# A minibinder for a bacterial isochorismatase-like protein

The target is a bacterial isochorismatase-like domain-containing protein: MLVRNQTILVLVDVQEKLLPVMHQSEKLLKNLEILVEGATILDIPIIWLEQYPKGLGPTVPSLKALLQAAEISPLEKMTFSGVPHPQFQAILEQQPEAHFVVAGIETHVCVYQTVRDLLLLDREVEVVSDAVASRVEPNIELGLNKMIQLGANLTSVEMVLFELLESAEDAKFKEISRLIR

The starting design is a 63-residue helical minibinder: MTYLELLREFVERVSRRYRAAGASSYYALYRAAVEAERATAALFPFNPRERRRDLREIIRELR

In silico complex, binder last:
């Protein structure tokens, strides 16, 4: 179960040179924007990953703006998994009870390897199935199925945000509802 | 010696090797988990969920 003080969002490699070639990239970006903005409204910590940004460009402008407004800095990596990154390692050590919500690209590469590594470290991981993608749909399906077999749970943007919100009486309910509409 | 005792000793030994090379304790444990997964996957291909559960329990106890 996702709880605000125990949840960390991991945003994987949503970069200018990668996103446009993803399956249903416009729908994917819309879902990622809702997820990231919702997480900032609910004060959910975000681990912001970028793969080789000198070659693949920065994170797409809309997400970059949301993350910078929340005073988050990117973790740059050359590994496909984010877990080997020293700052990711520090978060894992400092937050032994954290549950991870993972979104981004590509489902079968950097998302998969990050989730695999988190599960090896005995962490609870939820993969946001409508906020992950690959260039072609069969690789999305393969990546999701393999992560489930390894012990990850599937979720959606709406499920994550309403689970963290818990109640329509919460002060953030109207803001979150407006994003999802 | 039981399988779980052997697996724990493997994880601890590999972790000590990485720490001796200068790795932080948590990074050393992470590398040991990766090596243990690779080693045990070759030995026990038919029960991957049980195999991974056993390794994750050891990692949980050591982290």
């Amino acid at each position: 179960m996702l709880v605000r003080n125990q949840t960390i969002l991991v945003l994987v490699d949503v970069q200018e040179k990668l996103l446009p070639v993803m399956h249903q990239s416009e729908k994917l970006l819309k879902n990622l924007e809702i997820l990231v903005e919702g997480a900032t409204i609910l004060d959910i910590p975000i681990i912001w990953l970028e793969q080789y940004p000198k070659g693949l460009g920065p994170t797409v402008p809309s997400l970059k703006a949301l993350l910078q407004a929340a005073e988050i800095s990117p973790l740059e990596k050359m590994t496909f998994s984010g877990v080997p990154h020293p700052q990711f390692q520090a978060i894992l050590e400092q937050q032994p009870e954290a549950h991870f919500v993972v979104a981004g690209i590509e489902t079968h590469v950097c998302v998969y390897q990050t989730v695999r590594d988190l599960l090896l470290l005995d962490r609870e991981v939820e993969v946001v199935s409508d906020a992950v993608a690959s260039r072609v749909e069969p690789n999305i399906e393969l990546g999701l199925n393999k992560m489930i077999q390894l012990g990850a749970n599937l979720t959606s943007v709406e499920m994550v945000l309403f689970e963290l919100l818990e109640s329509a009486e919460d002060a953030k309910f109207k803001e979150i509802s407006r994003l999802i509409r | 010696m039981t399988y779980l005792e052997l697996l724990r000793e493997f994880v601890e030994r590999v972790s000590r090797r990485y720490r001796a090379a200068g790795a932080s304790s948590y990074y050393a444990l992470y590398r040991a988990a990766v090596e243990a997964e690779r080693a045990t996957a070759a030995l026990f291909p038919f029960n991957p969920r049980e195999r991974r559960r056993d390794l994750r329990e050891i990692i949980r106890e050591l982290r």

The site mixes nonpolar and charged surface. Binder helix 2 lies against target V83, P84, Q89, L92, E93, D117, L120 and L121, while helix 3 covers target L119 to L121, D122 and L150. Every target residue named here is numbered above 80, so lower numbers always belong to the binder.

All structures and changes in binding are computed, and none is measured. Each variant is built on, and compared with, the best design so far, called the reference.

## 1. L55->M + R56->L

In helix 3, L55 rests on target L120. R56 lies against L119, L120 and D122 and hydrogen-bonds to the L119 backbone. Would this variant lose grip on the target?

Prediction: Yes, its grip would loosen.

The variant cannot be placed reliably. Leucine cannot make arginine's side-chain hydrogen bond, a plausible cost, though M55 may share the blame.

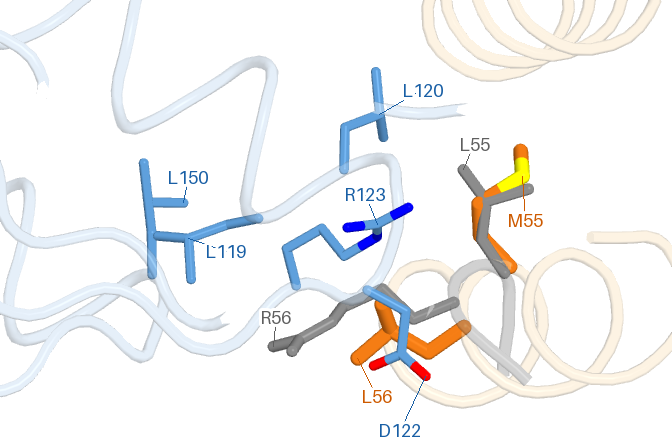
R56->L + L55->M near target L119, L120 and D122, with old side chains gray, new ones orange and target residues blue. These views use one predicted model apiece and draw its polar contacts as dashes; only those that persist from model to model count as bonds in the text.

## 2. Y27->W + L55->D

Y27, in helix 2, contacts target P84 and Q89, with a backbone hydrogen bond to Q89. L55 touches L120. Is binding diminished in this variant?

Prediction: Yes, greatly diminished.

No dependable binding arrangement emerges. Aspartate would put a charge against a nonpolar leucine, and tryptophan may crowd its neighbors; either could be responsible.

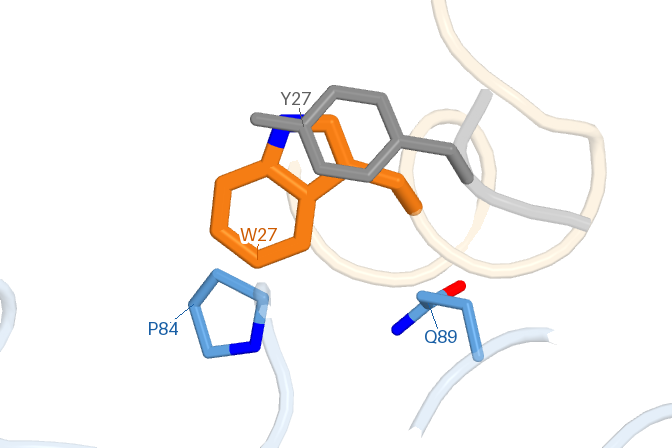
Y27->W beside target P84 and Q89.

## 3. R60->A + R63->Y

R60, in helix 3, forms a salt bridge with target D122. The terminal R63 hydrogen-bonds to the L121 backbone, close to the like-charged R123. Would binding suffer from these mutations?

Prediction: Yes, it would suffer badly.

The complex becomes uncertain. Losing the salt bridge may outweigh any relief of repulsion near R123, but the two effects are not separated.

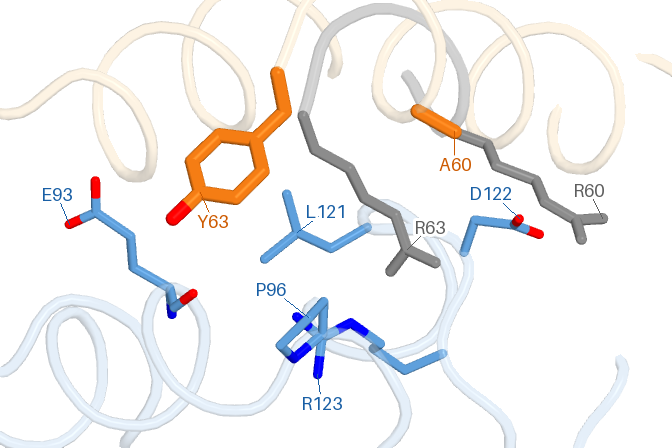
R63->Y + R60->A, laid onto the earlier design's pose, near target L121, D122 and R123.

## 4. L6->R

L6, in helix 1, has no lasting contact with the target. Which binds more strongly, the variant or the reference?

Prediction: Neither; they look about equivalent.

Arginine also stays clear of the target, which probably explains the indifference. The reference remains the starting design.

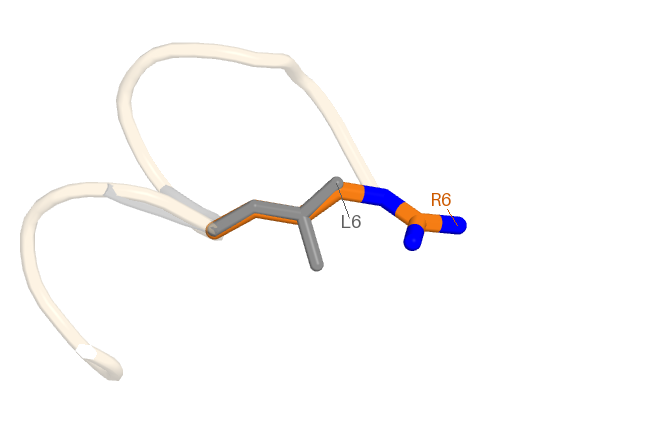
L6->R, with no target residue close enough to draw.

## 5. R60->I

This time R60, the salt-bridge partner of target D122, changes alone. Would the variant lose its grip?

Prediction: Yes, its grip would loosen sharply.

No convincing complex forms in the model. Isoleucine offers the carboxylate neither charge nor a hydrogen bond, so the pairing with D122 appears important.

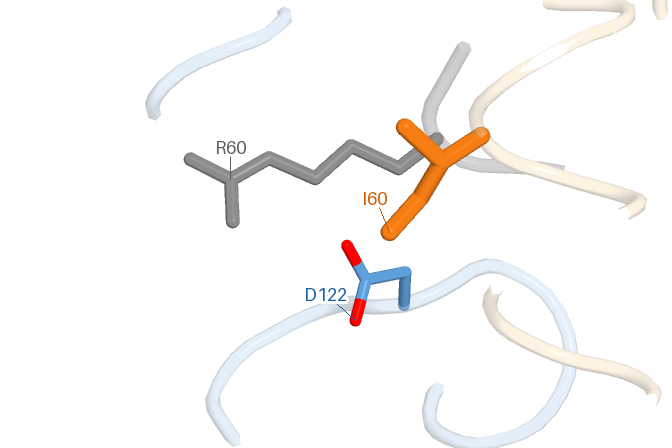
R60->I beside target D122.

## 6. F46->G + R52->F

F46 sits in a loop without steady target contact. R52, in helix 3, touches target L150. Is binding diminished here?

Prediction: No, it is enhanced, and this variant becomes the reference.

F52 spreads across target R116, L119, L120 and L150, while G46 stays out of contact. E37 gains a salt bridge to R116, and R56 a hydrogen bond to the R123 backbone. An aromatic ring plausibly suits these leucines and removes a positive charge near R116, although G46 could help by changing the loop.

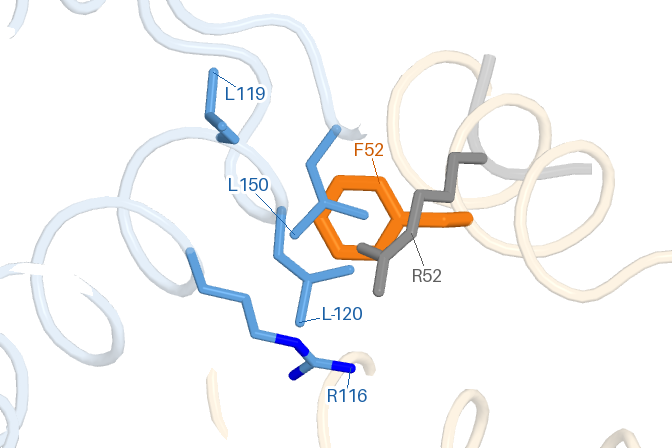
R52->F among target R116, L119, L120 and L150.

## 7. Y26->F + R56->F

Y26, in helix 2, lies on target L92, E93 and L121 and hydrogen-bonds to R123. R56 bonds to the L119 and R123 backbones and pairs with D122. Would binding suffer?

Prediction: Yes, severely.

F26 touches Q89, L92 and E93, and F56 keeps only D122. Despite new contacts from E37 and P48, I59 slips off L121 and R60 no longer rests against D122. Losing arginine's polar anchors may unseat helix 3, though F26 also gives up a hydrogen bond.

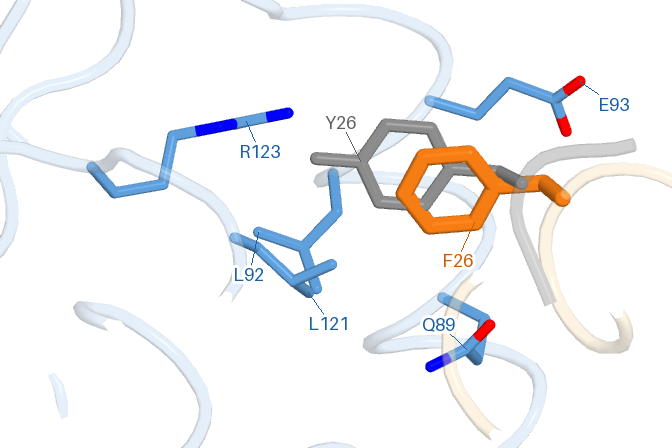
Y26->F near target Q89, L92, E93, L121 and R123.

## 8. Y26->Q

Now Y26 changes alone, with its contacts to target L92, E93, L121 and R123 at stake. How does the variant rank against the reference?

Prediction: The variant appears stronger and becomes the reference.

Q26 lies against Q89, L92 and E93. Y30 now reaches Q89, and E37 rests on L120. A slimmer, polar side chain may let helix 2 settle better, and the tyrosine's bond to R123 seems dispensable.

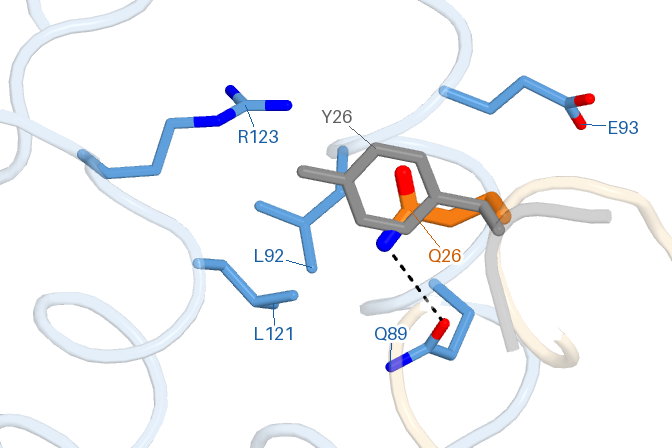
Y26->Q near target Q89, L92, E93, L121 and R123.

## 9. L55->F

L55 makes a nonpolar contact with target L120. With a larger side chain here, would the binder lose grip?

Prediction: Yes, its grip would loosen.

F55 still touches L120, and R49 gains a contact with Q149. The contacts do not explain the decline; perhaps the ring fits less comfortably than leucine.

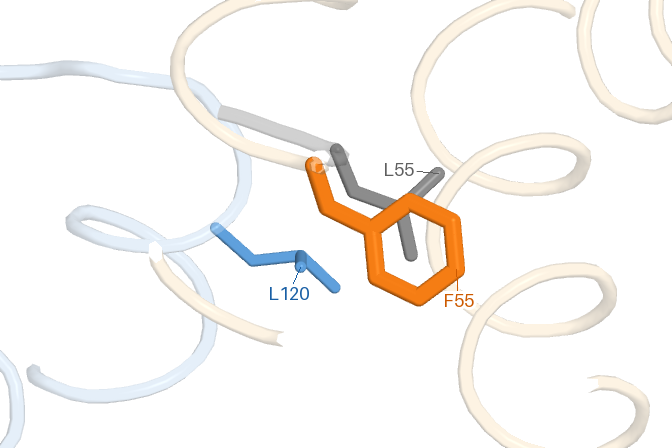
L55->F beside target L120.

## 10. V14->A + Q26->Y

V14, in helix 1, makes no steady target contact, while Q26 meets target Q89, L92 and E93. Is binding diminished?

Prediction: Yes, markedly.

Y26 trades Q89 for L121 and makes a backbone hydrogen bond with E93. The Y30 contact with Q89 and the E37 contact with L120 disappear, reversing the gains of variant 8. That points toward tyrosine, though A14 could disturb the binder's own fold.

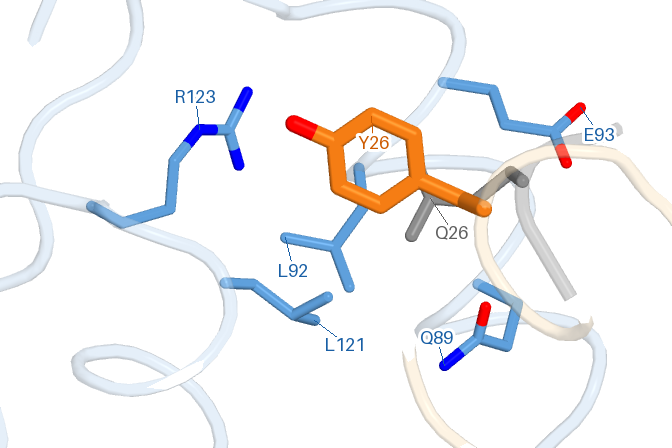
Q26->Y near target Q89, L92, E93, L121 and R123.

## 11. F52->E + R63->F

F52 covers target R116, L119, L120 and L150, and R63 hydrogen-bonds to the backbones of L121 and D122. Would these mutations hurt binding?

Prediction: Yes, binding would suffer heavily.

The model finds no trustworthy placement. Glutamate seems poorly suited to the leucine patch, even with R116 nearby, and phenylalanine cannot replace arginine's hydrogen bonds.

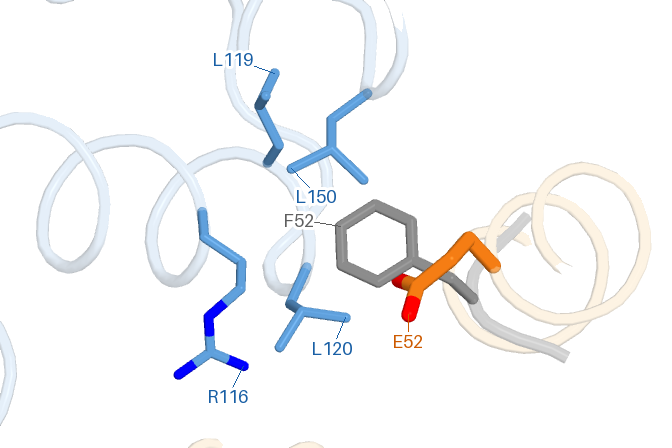
F52->E among target R116, L119, L120 and L150.

## 12. Y30->P + R60->N

Y30, in helix 2, contacts target V83, P84, Q89, D117 and L121 and hydrogen-bonds to D117. R60 pairs with D122. Which binds more strongly, variant or reference?

Prediction: The reference, by a wide margin.

P30 keeps only L121, and N60 hydrogen-bonds to D122 without a salt bridge. S24 gains a bond to Q89, but Q26 loses Q89 and E93, and E37 loses its pairing with R116. Proline probably distorts the helix besides removing the ring, and the lost charge may add to the damage.

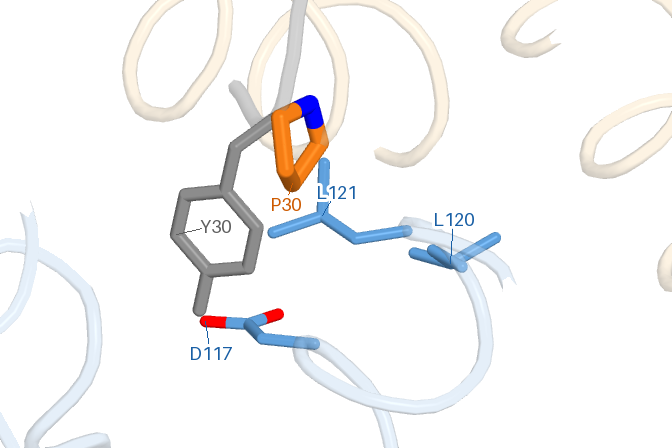
Y30->P near target D117, L120 and L121, with the old binder laid onto the new pose.

## 13. V34->M + R63->H

V34, in helix 2, just grazes target L120, and R63 bonds to the L121 and D122 backbones. Would this variant lose grip?

Prediction: Yes, its hold would weaken.

M34 only brushes D117 and L120, and H63 has just a faint contact with P96. Histidine may be too short to keep the backbone bonds, while methionine adds little in return.

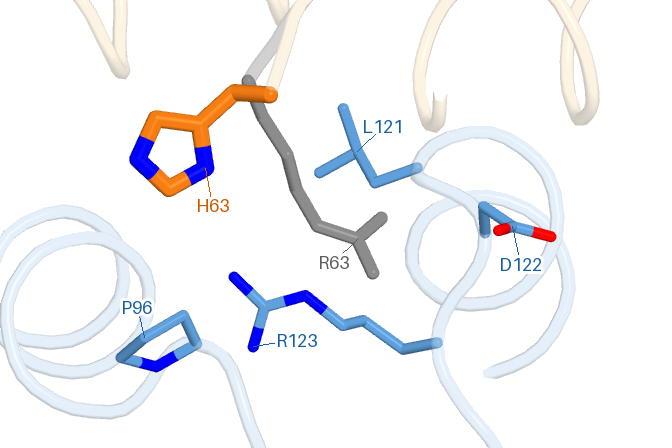
R63->H near target P96, L121, D122 and R123.

## 14. Q26->Y + E37->L

Q26 sits against target Q89, L92 and E93. E37, also in helix 2, touches L120 and forms a salt bridge with R116. Is binding diminished?

Prediction: Yes, substantially.

Y26 keeps L92 and E93, but both it and Y30 miss Q89. L37 retains L120 without the salt bridge. R63 leaves the L121 backbone for that of P96 and pairs with D122. Either mutation could account for the decline.

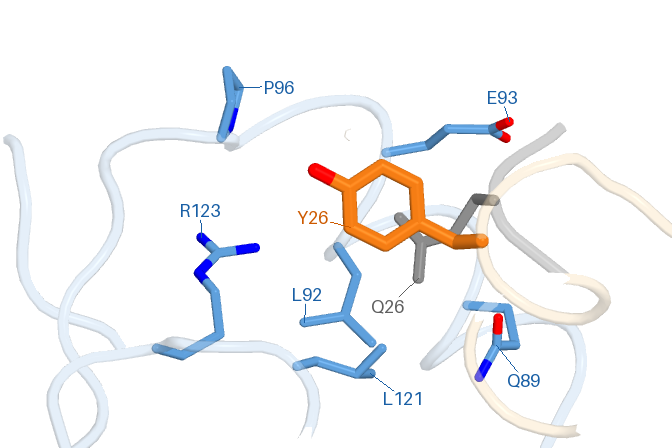
Q26->Y near target Q89, L92, E93, L121 and R123.

## 15. V34->T + T40->S

V34 lightly touches target L120, and T40 lies in a loop with no regular target contact. Would binding suffer?

Prediction: No, it would improve, making this variant the reference.

T34 brushes D117 and L120, S40 stays out of contact, and R38 moves near the like-charged R116. A small hydroxyl-bearing side chain might suit the edge of D117, but these contacts neither explain the gain nor show which mutation supplies it.

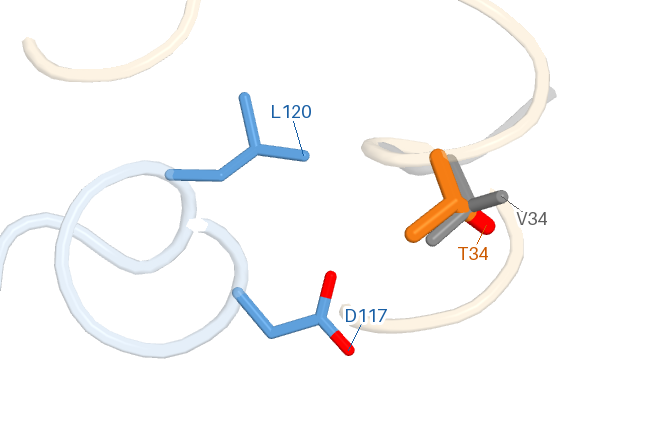
V34->T beside target D117 and L120.

## 16. R38->A + F52->G

R38, in helix 2, sits near the positive target R116, while F52 covers R116, L119, L120 and L150. How does this variant rank against the reference?

Prediction: The reference binds far more strongly.

The variant has no well-defined position on the target. Glycine removes the whole ring and tends to destabilize helices, which likely outweighs any repulsion relieved by A38.

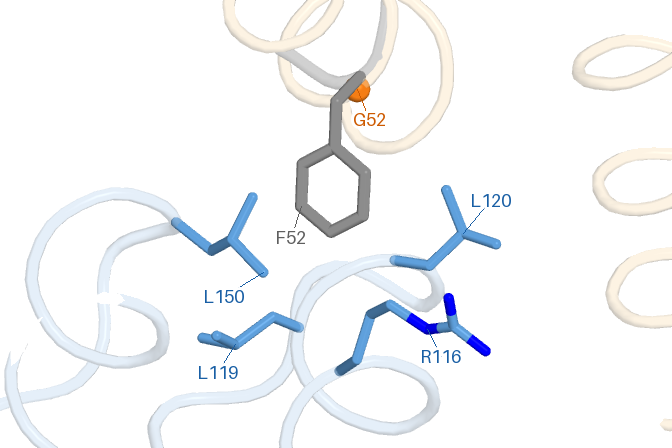
F52->G, laid onto the earlier design's pose, near target R116, L119, L120 and L150.

## 17. Q26->Y + T34->V

Q26 now hydrogen-bonds to target Q89 and also touches L92 and E93. T34 grazes D117 and L120. Would restoring the starting residues loosen the grip?

Prediction: Yes, considerably.

Y26 regains L121 and the bond to R123 but loses Q89. V34 grazes only L120, and R38 moves away from R116. The result agrees with the preference for glutamine in variant 8, though V34 may contribute.

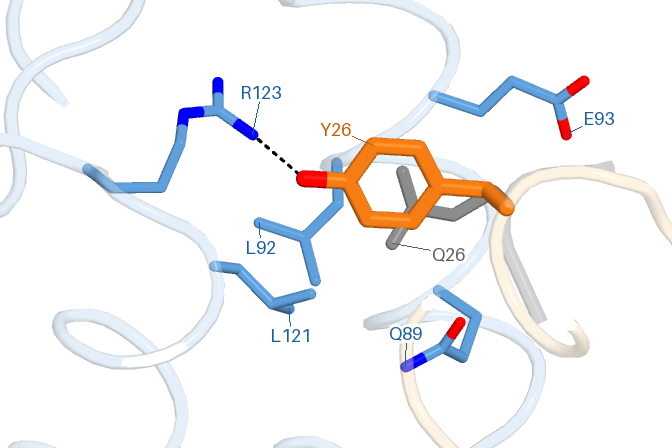
Q26->Y near target Q89, L92, E93, L121 and R123.

## What the target wants

The best design is variant 15, carrying Y26->Q + V34->T + T40->S + F46->G + R52->F. Its modelled interface is confident, and it is predicted to bind far better than the starting design.

Its sequence is: MTYLELLREFVERVSRRYRAAGASSQYALYRAATEAERASAALFPGNPRERFRDLREIIRELR

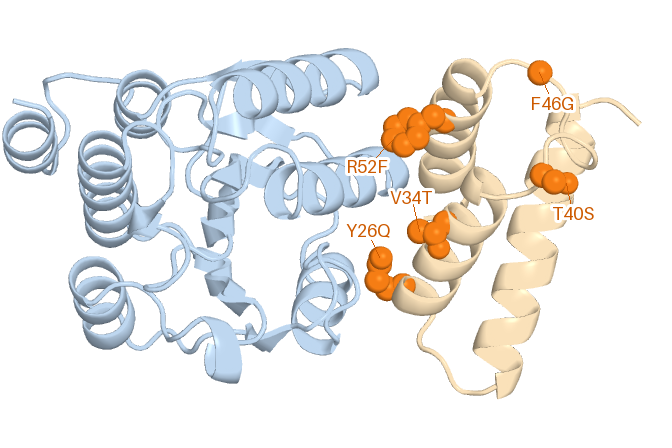
The final complex, with the target pale blue, the binder pale orange and side chains that differ from the start as orange spheres.

The predictions favor nonpolar cover for the target's leucines. F52 spans L119, L120 and L150, L55 and A33 meet L120, and I59 meets L121. At position 55, leucine does better than the bulkier phenylalanine.

Around that patch, they favor polar partners. On helix 2, Q26 and the Y27 backbone bond to target Q89, and Y30 lies across V83, P84 and L121 while bonding to D117. E37 rests on L120, though its salt bridge to R116 is not a constant feature. At the other edge, R56 and R60 pair with target D122, and R56 and R63 bond to the target backbone. T34, S40 and G46 come from paired mutations, so their individual value is unknown.

The clearest things to avoid, shown by single mutations, are tyrosine in place of Q26, phenylalanine at 55 and isoleucine in place of R60. Paired mutations also argue, less directly, against an acid at 52 or 55, glycine at 52, proline at 30, and giving up the arginines at 56 and 63.